Researcher: The target is the bacterial transcriptional regulator ModE: MTRLTLRLDFAPGSRLGPGKVRLLEEIGRHGSISAAGRALGMSYRRAWLLVDEVNRSFRDPAVATQLGGPGGGGAALTDWGRTLVALYREVERAAAGAAAGPLRTLEAQLAPPVAPQVAPGGPEGAAPAAPPEPEA

The starting nanobody is: QLQLVESGGGLVQPGGSLRLSCEASGFTVSKETMYWYRQAPGKQRELVAFIFRRGSTFYADSVKGRFTISRDNAKNTVYLQMNSLRPEDTAIYYCAKLASDPYVIEFYWGKGTPVTVSS

Computed backbone of the complex, before any changes:
Amino acid sequence: MTRLTLRLDFAPGSRLGPGKVRLLEEIGRHGSISAAGRALGMSYRRAWLLVDEVNRSFRDPAVATQLGGPGGGGAALTDWGRTLVALYREVERAAAGAAAGPLRTLEAQLAPPVAPQVAPGGPEGAAPAAPPEPEA
Amino acid sequence: QLQLVESGGGLVQPGGSLRLSCEASGFTVSKETMYWYRQAPGKQRELVAFIFRRGSTFYADSVKGRFTISRDNAKNTVYLQMNSLRPEDTAIYYCAKLASDPYVIEFYWGKGTPVTVSS
Repeated sequence: MTRLTLRLDFAPGSRLGPGKVRLLEEIGRHGSISAAGRALGMSYRRAWLLVDEVNRSFRDPAVATQLGGPGGGGAALTDWGRTLVALYREVERAAAGAAAGPLRTLEAQLAPPVAPQVAPGGPEGAAPAAPPEPEA
Repeated sequence: QLQLVESGGGLVQPGGSLRLSCEASGFTVSKETMYWYRQAPGKQRELVAFIFRRGSTFYADSVKGRFTISRDNAKNTVYLQMNSLRPEDTAIYYCAKLASDPYVIEFYWGKGTPVTVSS
């Protein structure tokens, strides 16, 4: 099944893609940047930097952090953060709706699956390519 | 039981005004971010305006300066004052909120109220 992956590139240089949006969703679920990062298989440092980028991208921060609250420090989505995720998902749905016809044409032209081939020239085969990283 | 009931739509001439109302039950509008969306025939829903819990507002560029979102906490009601209406404002207008559950980012929609702007 074809998946549409969208990154929004705003002037003067802010980016919003599925990586940042998934992180925000997980922060809403877990109440913690570190727990959200673990759910997505990213380090705390990476998750923190993405949150910092999102918080500087718009007029209001998307994530609020708390020091020393009940159960220790934590994080939550702000009203803007929840709105931002909702708006991104609306953009995603709108793009998928508009693209459905052309996507079906592309899918009809896909080649059938092919077994992996052994590289010519030696007894050892080529290492498979690393999977692509999700967009931030 | 959560309900959002929009009213105040109708037929109006270009340049006219309408005030839409969204009466809420099952929650307190002042404790939620409240949204107005619209959907023209054959098009996807688009955001028109929202008001945060603390009272700050946002407007889509297409309506800025002509529309005003407000609320009356005593009546648990959100309003959309629409002035200088144009034919392109013709749509079904929906009141909305995000789910109160912090684990869920989904809209809860009202039934909609139709607005037609034509000569």

Modeller: Every structure and binding outcome here is a computer prediction, not a measurement.

Researcher: Numbering each chain sequentially, the first nanobody mutant has F58->I and A99->S. F58 has no steady target contact, while A99 in CDR3 shares a backbone hydrogen bond with target R82. What happens?

Modeller: It is predicted to bind better and becomes the parent. S99 keeps that bond, I58 remains uninvolved, and binder Y35 loses its packing against target T83. These contacts don't explain the gain.

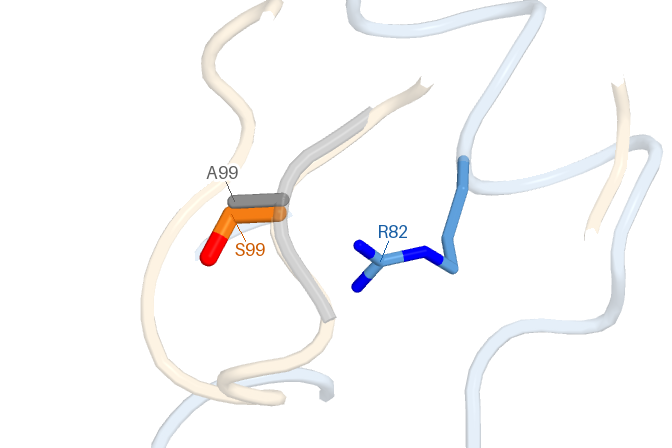
A99->S beside target R82, with the old side chain gray, the new one orange and the target blue. Each close-up shows one of several predicted models, with close polar atoms joined by dashes; the description keeps to bonds found in a majority of the models.

Researcher: What about P102->N, Y103->D and I105->W in CDR3? P102 grazes target G28, R29 and R82, Y103 rests against R29, and I105 covers V85 and A86.

Modeller: Predicted affinity falls sharply, and no reliable pose emerges. Tryptophan may be too bulky for that small hydrophobic patch, though any of the three could be responsible.

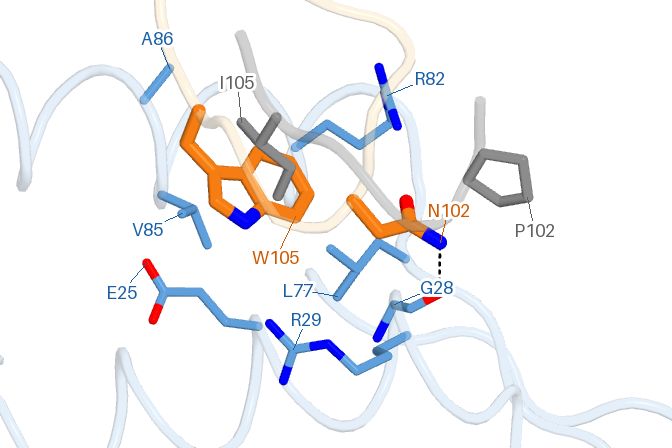
I105->W and P102->N near target R29, R82, V85 and A86.

Researcher: And L98->Y with S99->D? L98 leans on target R82, which also shares the backbone bond with S99.

Modeller: This is a far poorer predicted binder, with no dependable placement. Aspartate could in principle pair with arginine, but it or the larger tyrosine may disturb the loop's fit.

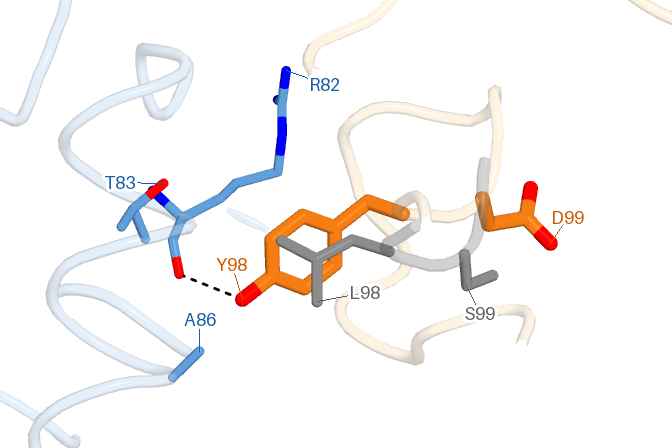
L98->Y and S99->D beside target R82, T83 and A86.

Researcher: How does Y103->S fare alone, removing the ring that lies against target R29?

Modeller: Predicted affinity rises, making this the parent. S103 still touches R29, although binder Q44 loses contact with target A94. The ring appears dispensable, and a small side chain may fit more easily.

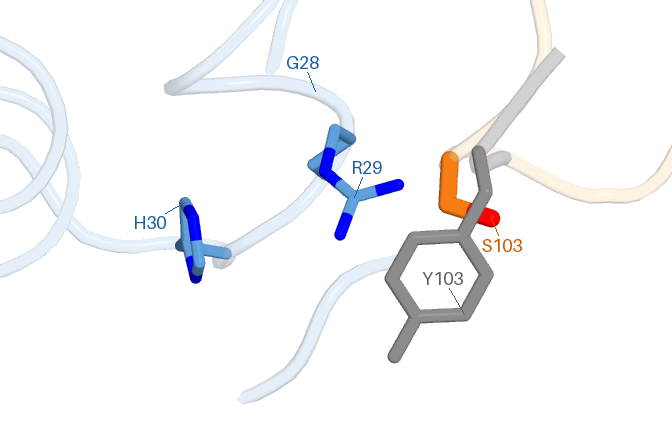
Y103->S beside target G28, R29 and H30.

Researcher: Next come T33->Y, P102->S and I105->Y. T33 in CDR1 brushes target D79 and T83, P102 skims G28, R29 and R82, and I105 meets V85.

Modeller: The mutant is predicted to bind much worse, and its pose is uncertain. Two new rings may crowd the target helix, or losing proline may loosen CDR3.

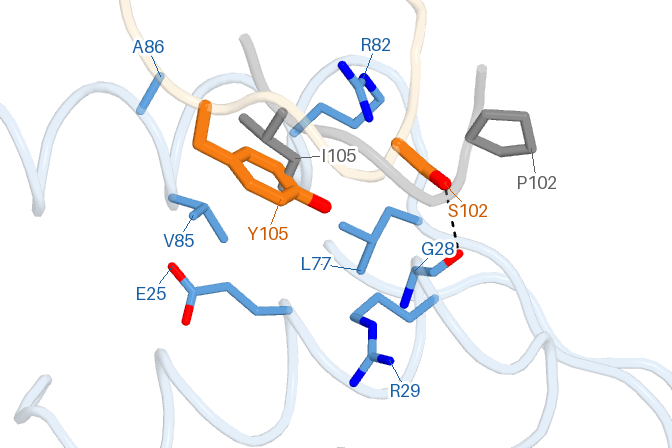
I105->Y and P102->S near target R29, R82 and V85.

Researcher: What of F52->M, I58->N and S99->P? F52 in CDR2 lies against target D79 and W80, I58 has no stable partner, and S99 has its backbone bond to target R82.

Modeller: Predicted affinity falls steeply, leaving no trustworthy pose. Losing aromatic packing against W80 could contribute, as could proline's constraint on the backbone.

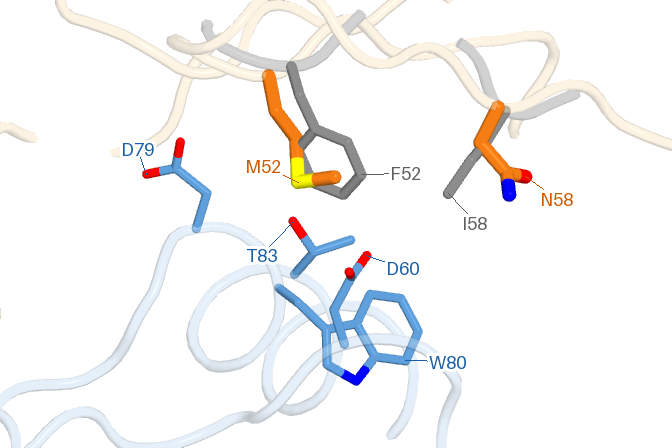
F52->M and I58->N with target D60, D79, W80 and T83.

Researcher: And L98->W with V104->D? Both old residues meet target R82, L98 by packing and V104 through a backbone hydrogen bond.

Modeller: It is a much poorer predicted binder that cannot be placed reliably. Extra bulk or a new charge may upset the loop around R82.

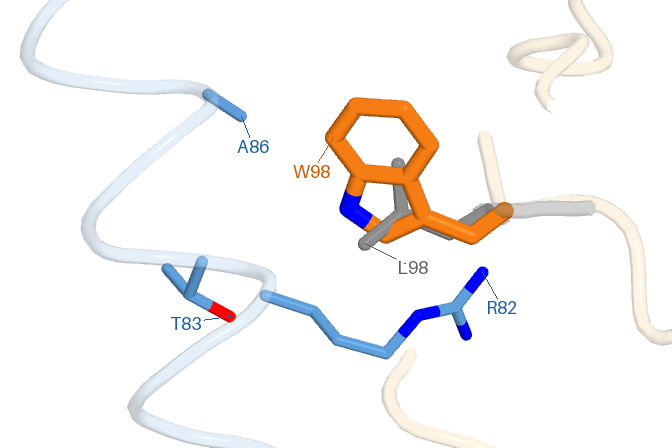
L98->W laid onto the parent's pose, near target R82, T83 and A86.

Researcher: Take F52->R, L98->Y and I105->L. F52 contacts target D79 and W80, L98 contacts R82, and I105 contacts V85.

Modeller: Predicted binding is far worse, with no convincing pose. Three packing residues change together, so their effects cannot be separated.

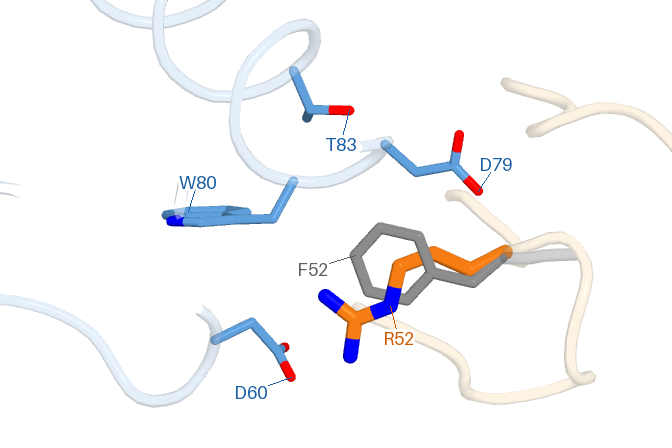
F52->R overlaid on the parent's pose, near target D60, D79 and W80.

Researcher: What does S99->P do alone, at the backbone bond to target R82?

Modeller: Predicted affinity falls sharply. The bond survives, so that contact doesn't explain the loss. Proline may strain a loop that accommodates alanine or serine.

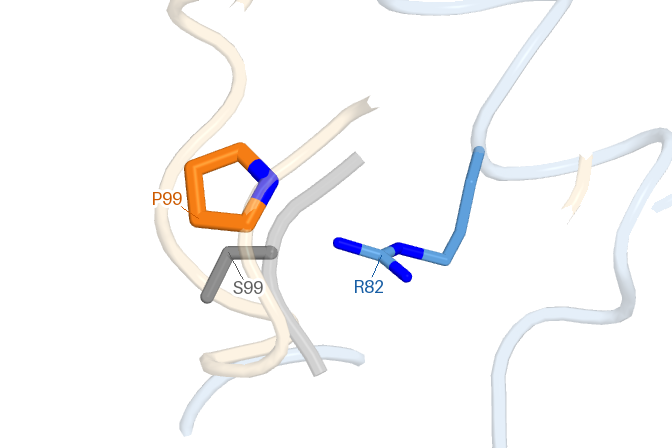
S99->P beside target R82.

Researcher: How about T33->I, F50->W and F107->L? T33 lightly touches target D79 and T83, F50 sits against T83, and F107 against A86.

Modeller: This mutant is predicted to bind far worse, and its placement is unclear. Enlarging one aromatic side chain and removing another may spoil the fit along the helix.

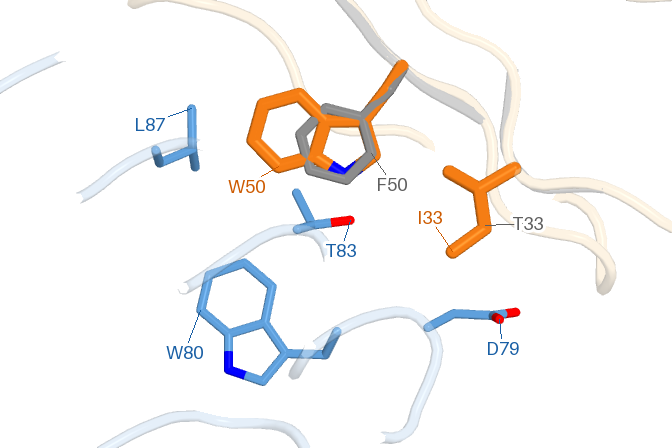
T33->I and F50->W laid onto the parent's pose, near target D79, W80, T83 and L87.

Researcher: Consider Y35->N, R54->K and I105->L. Y35 hydrogen-bonds to target T83, R54 forms a salt bridge with target D60, and I105 rests on target V85.

Modeller: It is a far poorer predicted binder without a reliable pose. Lysine keeps the charge and leucine the hydrophobicity, but both alter the shape, and asparagine may not reach T83.

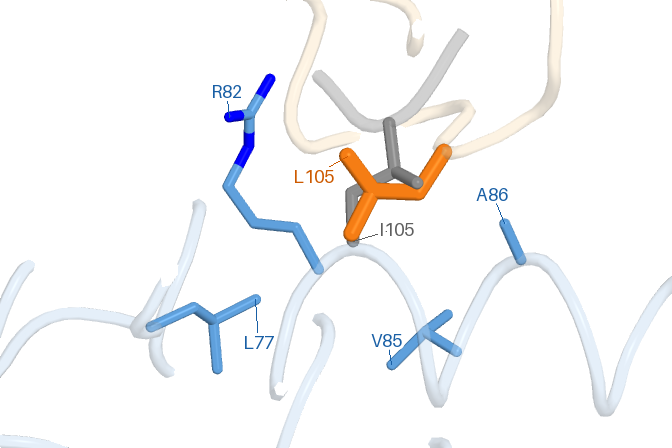
I105->L near target L77, R82, V85 and A86.

Researcher: And Y35->L by itself, replacing the hydrogen-bonding partner of target T83?

Modeller: Predicted affinity falls a long way, and the pose becomes uncertain. Leucine lacks both ring and hydroxyl, suggesting that tyrosine's reach and hydrogen bond matter here.

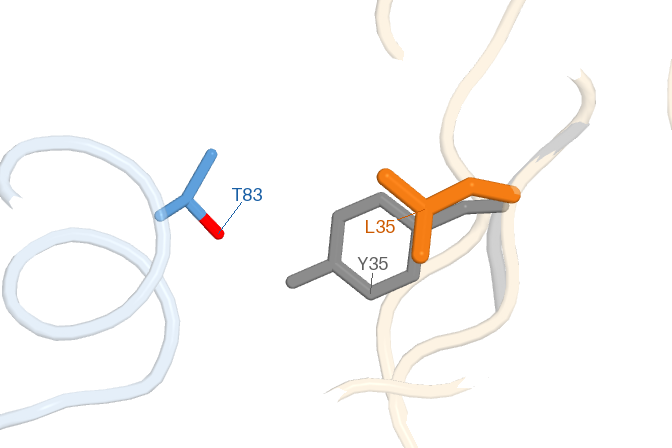
Y35->L beside target T83.

Researcher: What follows from T33->V, F52->L and S99->P? T33 grazes target D79 and T83, F52 covers D79 and W80, and S99 has the backbone bond to R82.

Modeller: The mutant is predicted to bind much worse. V33 settles against D79 and P99 keeps the bond, but L52 only skims target D60 and D79. Proline alone is already costly, and losing the W80 contact may add to that.

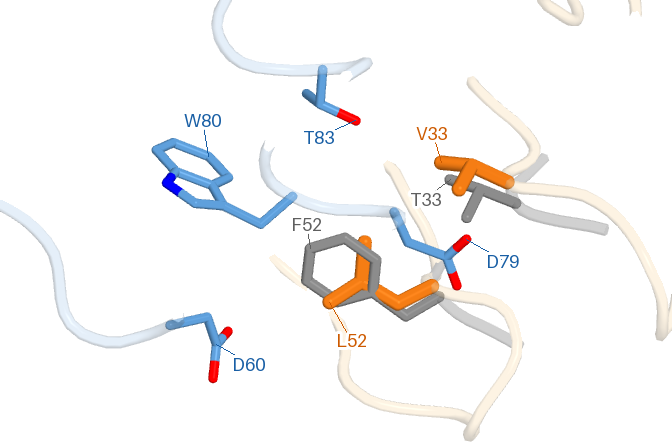
F52->L and T33->V near target D60, D79, W80 and T83.

Researcher: Suppose T33->V comes with S103->A and V104->I. T33 has those same light contacts, S103 touches target R29, and V104 shares a backbone bond with target R82.

Modeller: This is a better predicted binder and becomes the parent. V33 packs against target D79, A103 and I104 keep their predecessors' contacts, and binder Q44 regains target A94. Closer packing by valine may help, but no substitution can take the credit alone.

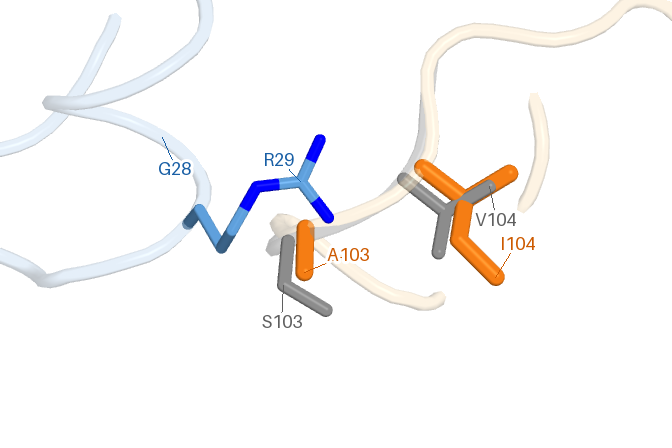
S103->A and V104->I with target G28 and R29.

Researcher: What about L98->D and F107->L, where the parent packs against target R82 and A86 respectively?

Modeller: Predicted affinity falls heavily, with no dependable pose. Any attraction between aspartate and R82 apparently fails to make up for the reduced nonpolar surface.

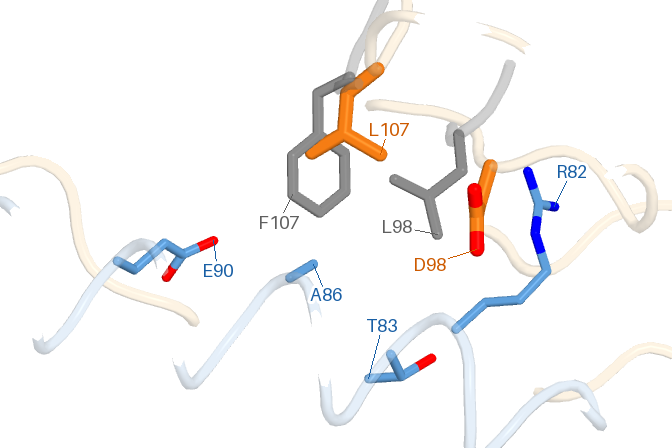
L98->D and F107->L overlaid on the parent's pose, near target R82, A86 and E90.

Researcher: And R54->L, D101->E and I105->L? R54 pairs with target D60, D101 has a backbone bond to target R82, and I105 covers target V85 and A86.

Modeller: It is predicted to bind far worse. L54 and E101 have no steady contacts, and L105 meets R82 and V85. Binder R53 gains a backbone bond to target D79, and binder L98 reaches A86. However, binder Y35 and L47 lose packing on target T83 and L87, and binder I104 loses its bond to R82. The missing salt bridge and backbone bonds probably outweigh the gains.

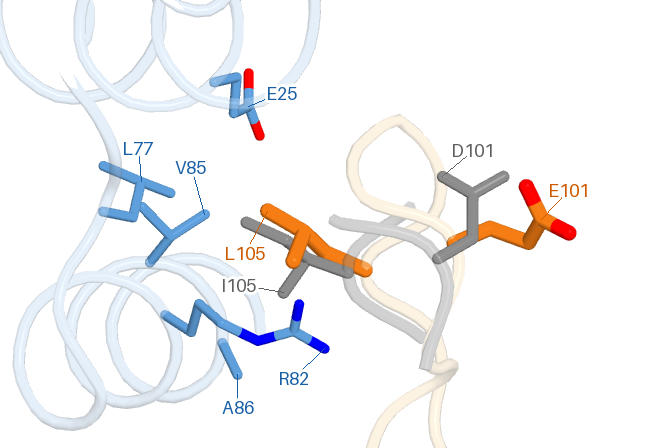
I105->L and D101->E near target R82, V85 and A86.

Researcher: How does A103->D fare, where alanine sits against target R29?

Modeller: It is a much poorer predicted binder, with no reliable pose, despite the nearby positive charge. Perhaps aspartate sheds water without reaching a good salt-bridge geometry, a cost that neutral tyrosine, serine and alanine largely avoid.

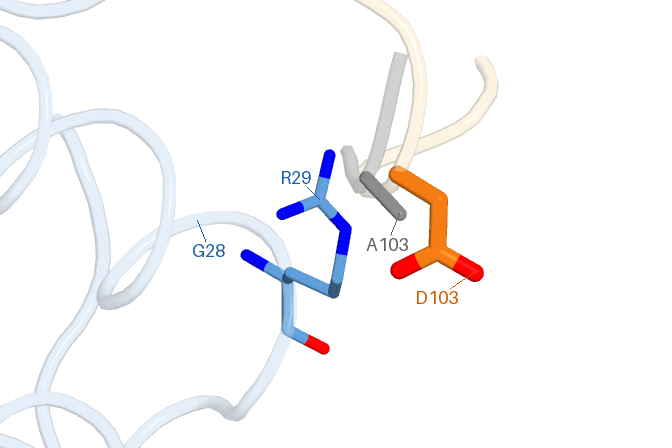
A103->D beside target G28 and R29.

Researcher: Which design ranks highest overall?

Modeller: The one carrying T33->V, F58->I, A99->S, Y103->A and V104->I. It is predicted to bind far better than the start, with moderate confidence in its modelled interface.

Its sequence is: QLQLVESGGGLVQPGGSLRLSCEASGFTVSKEVMYWYRQAPGKQRELVAFIFRRGSTIYADSVKGRFTISRDNAKNTVYLQMNSLRPEDTAIYYCAKLSSDPAIIEFYWGKGTPVTVSS

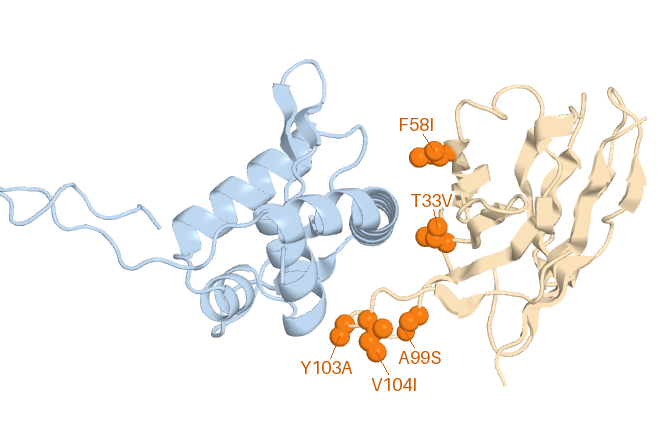
The whole final complex, with the target pale blue, the binder pale orange and side chains that differ from the start as orange spheres.

Researcher: What does this target want from a binder?

Modeller: The predictions favor closely fitted packing along the target helix from D79 to A94. On the binder, that means aromatic F50 and F52 against target W80, compact V33 against target D79, and hydrophobic L98, I105 and F107 over target R82, V85 and A86. Binder positions 99, 101 and 104 hold R82 through backbone hydrogen bonds.

Polar contacts complete the site: binder Y35 and Y37 hydrogen-bond to target T83 and E90, while binder R53 and R54 form salt bridges with target D79 and D60.

Single substitutions give the clearest guidance, favoring tyrosine at 35 and a small neutral residue at 103, and disfavoring proline at 99 and aspartate at 103. The predictions also argue against reshaping the side chains at 50, 52, 54, 98, 105 and 107, though that evidence comes only from combined substitutions.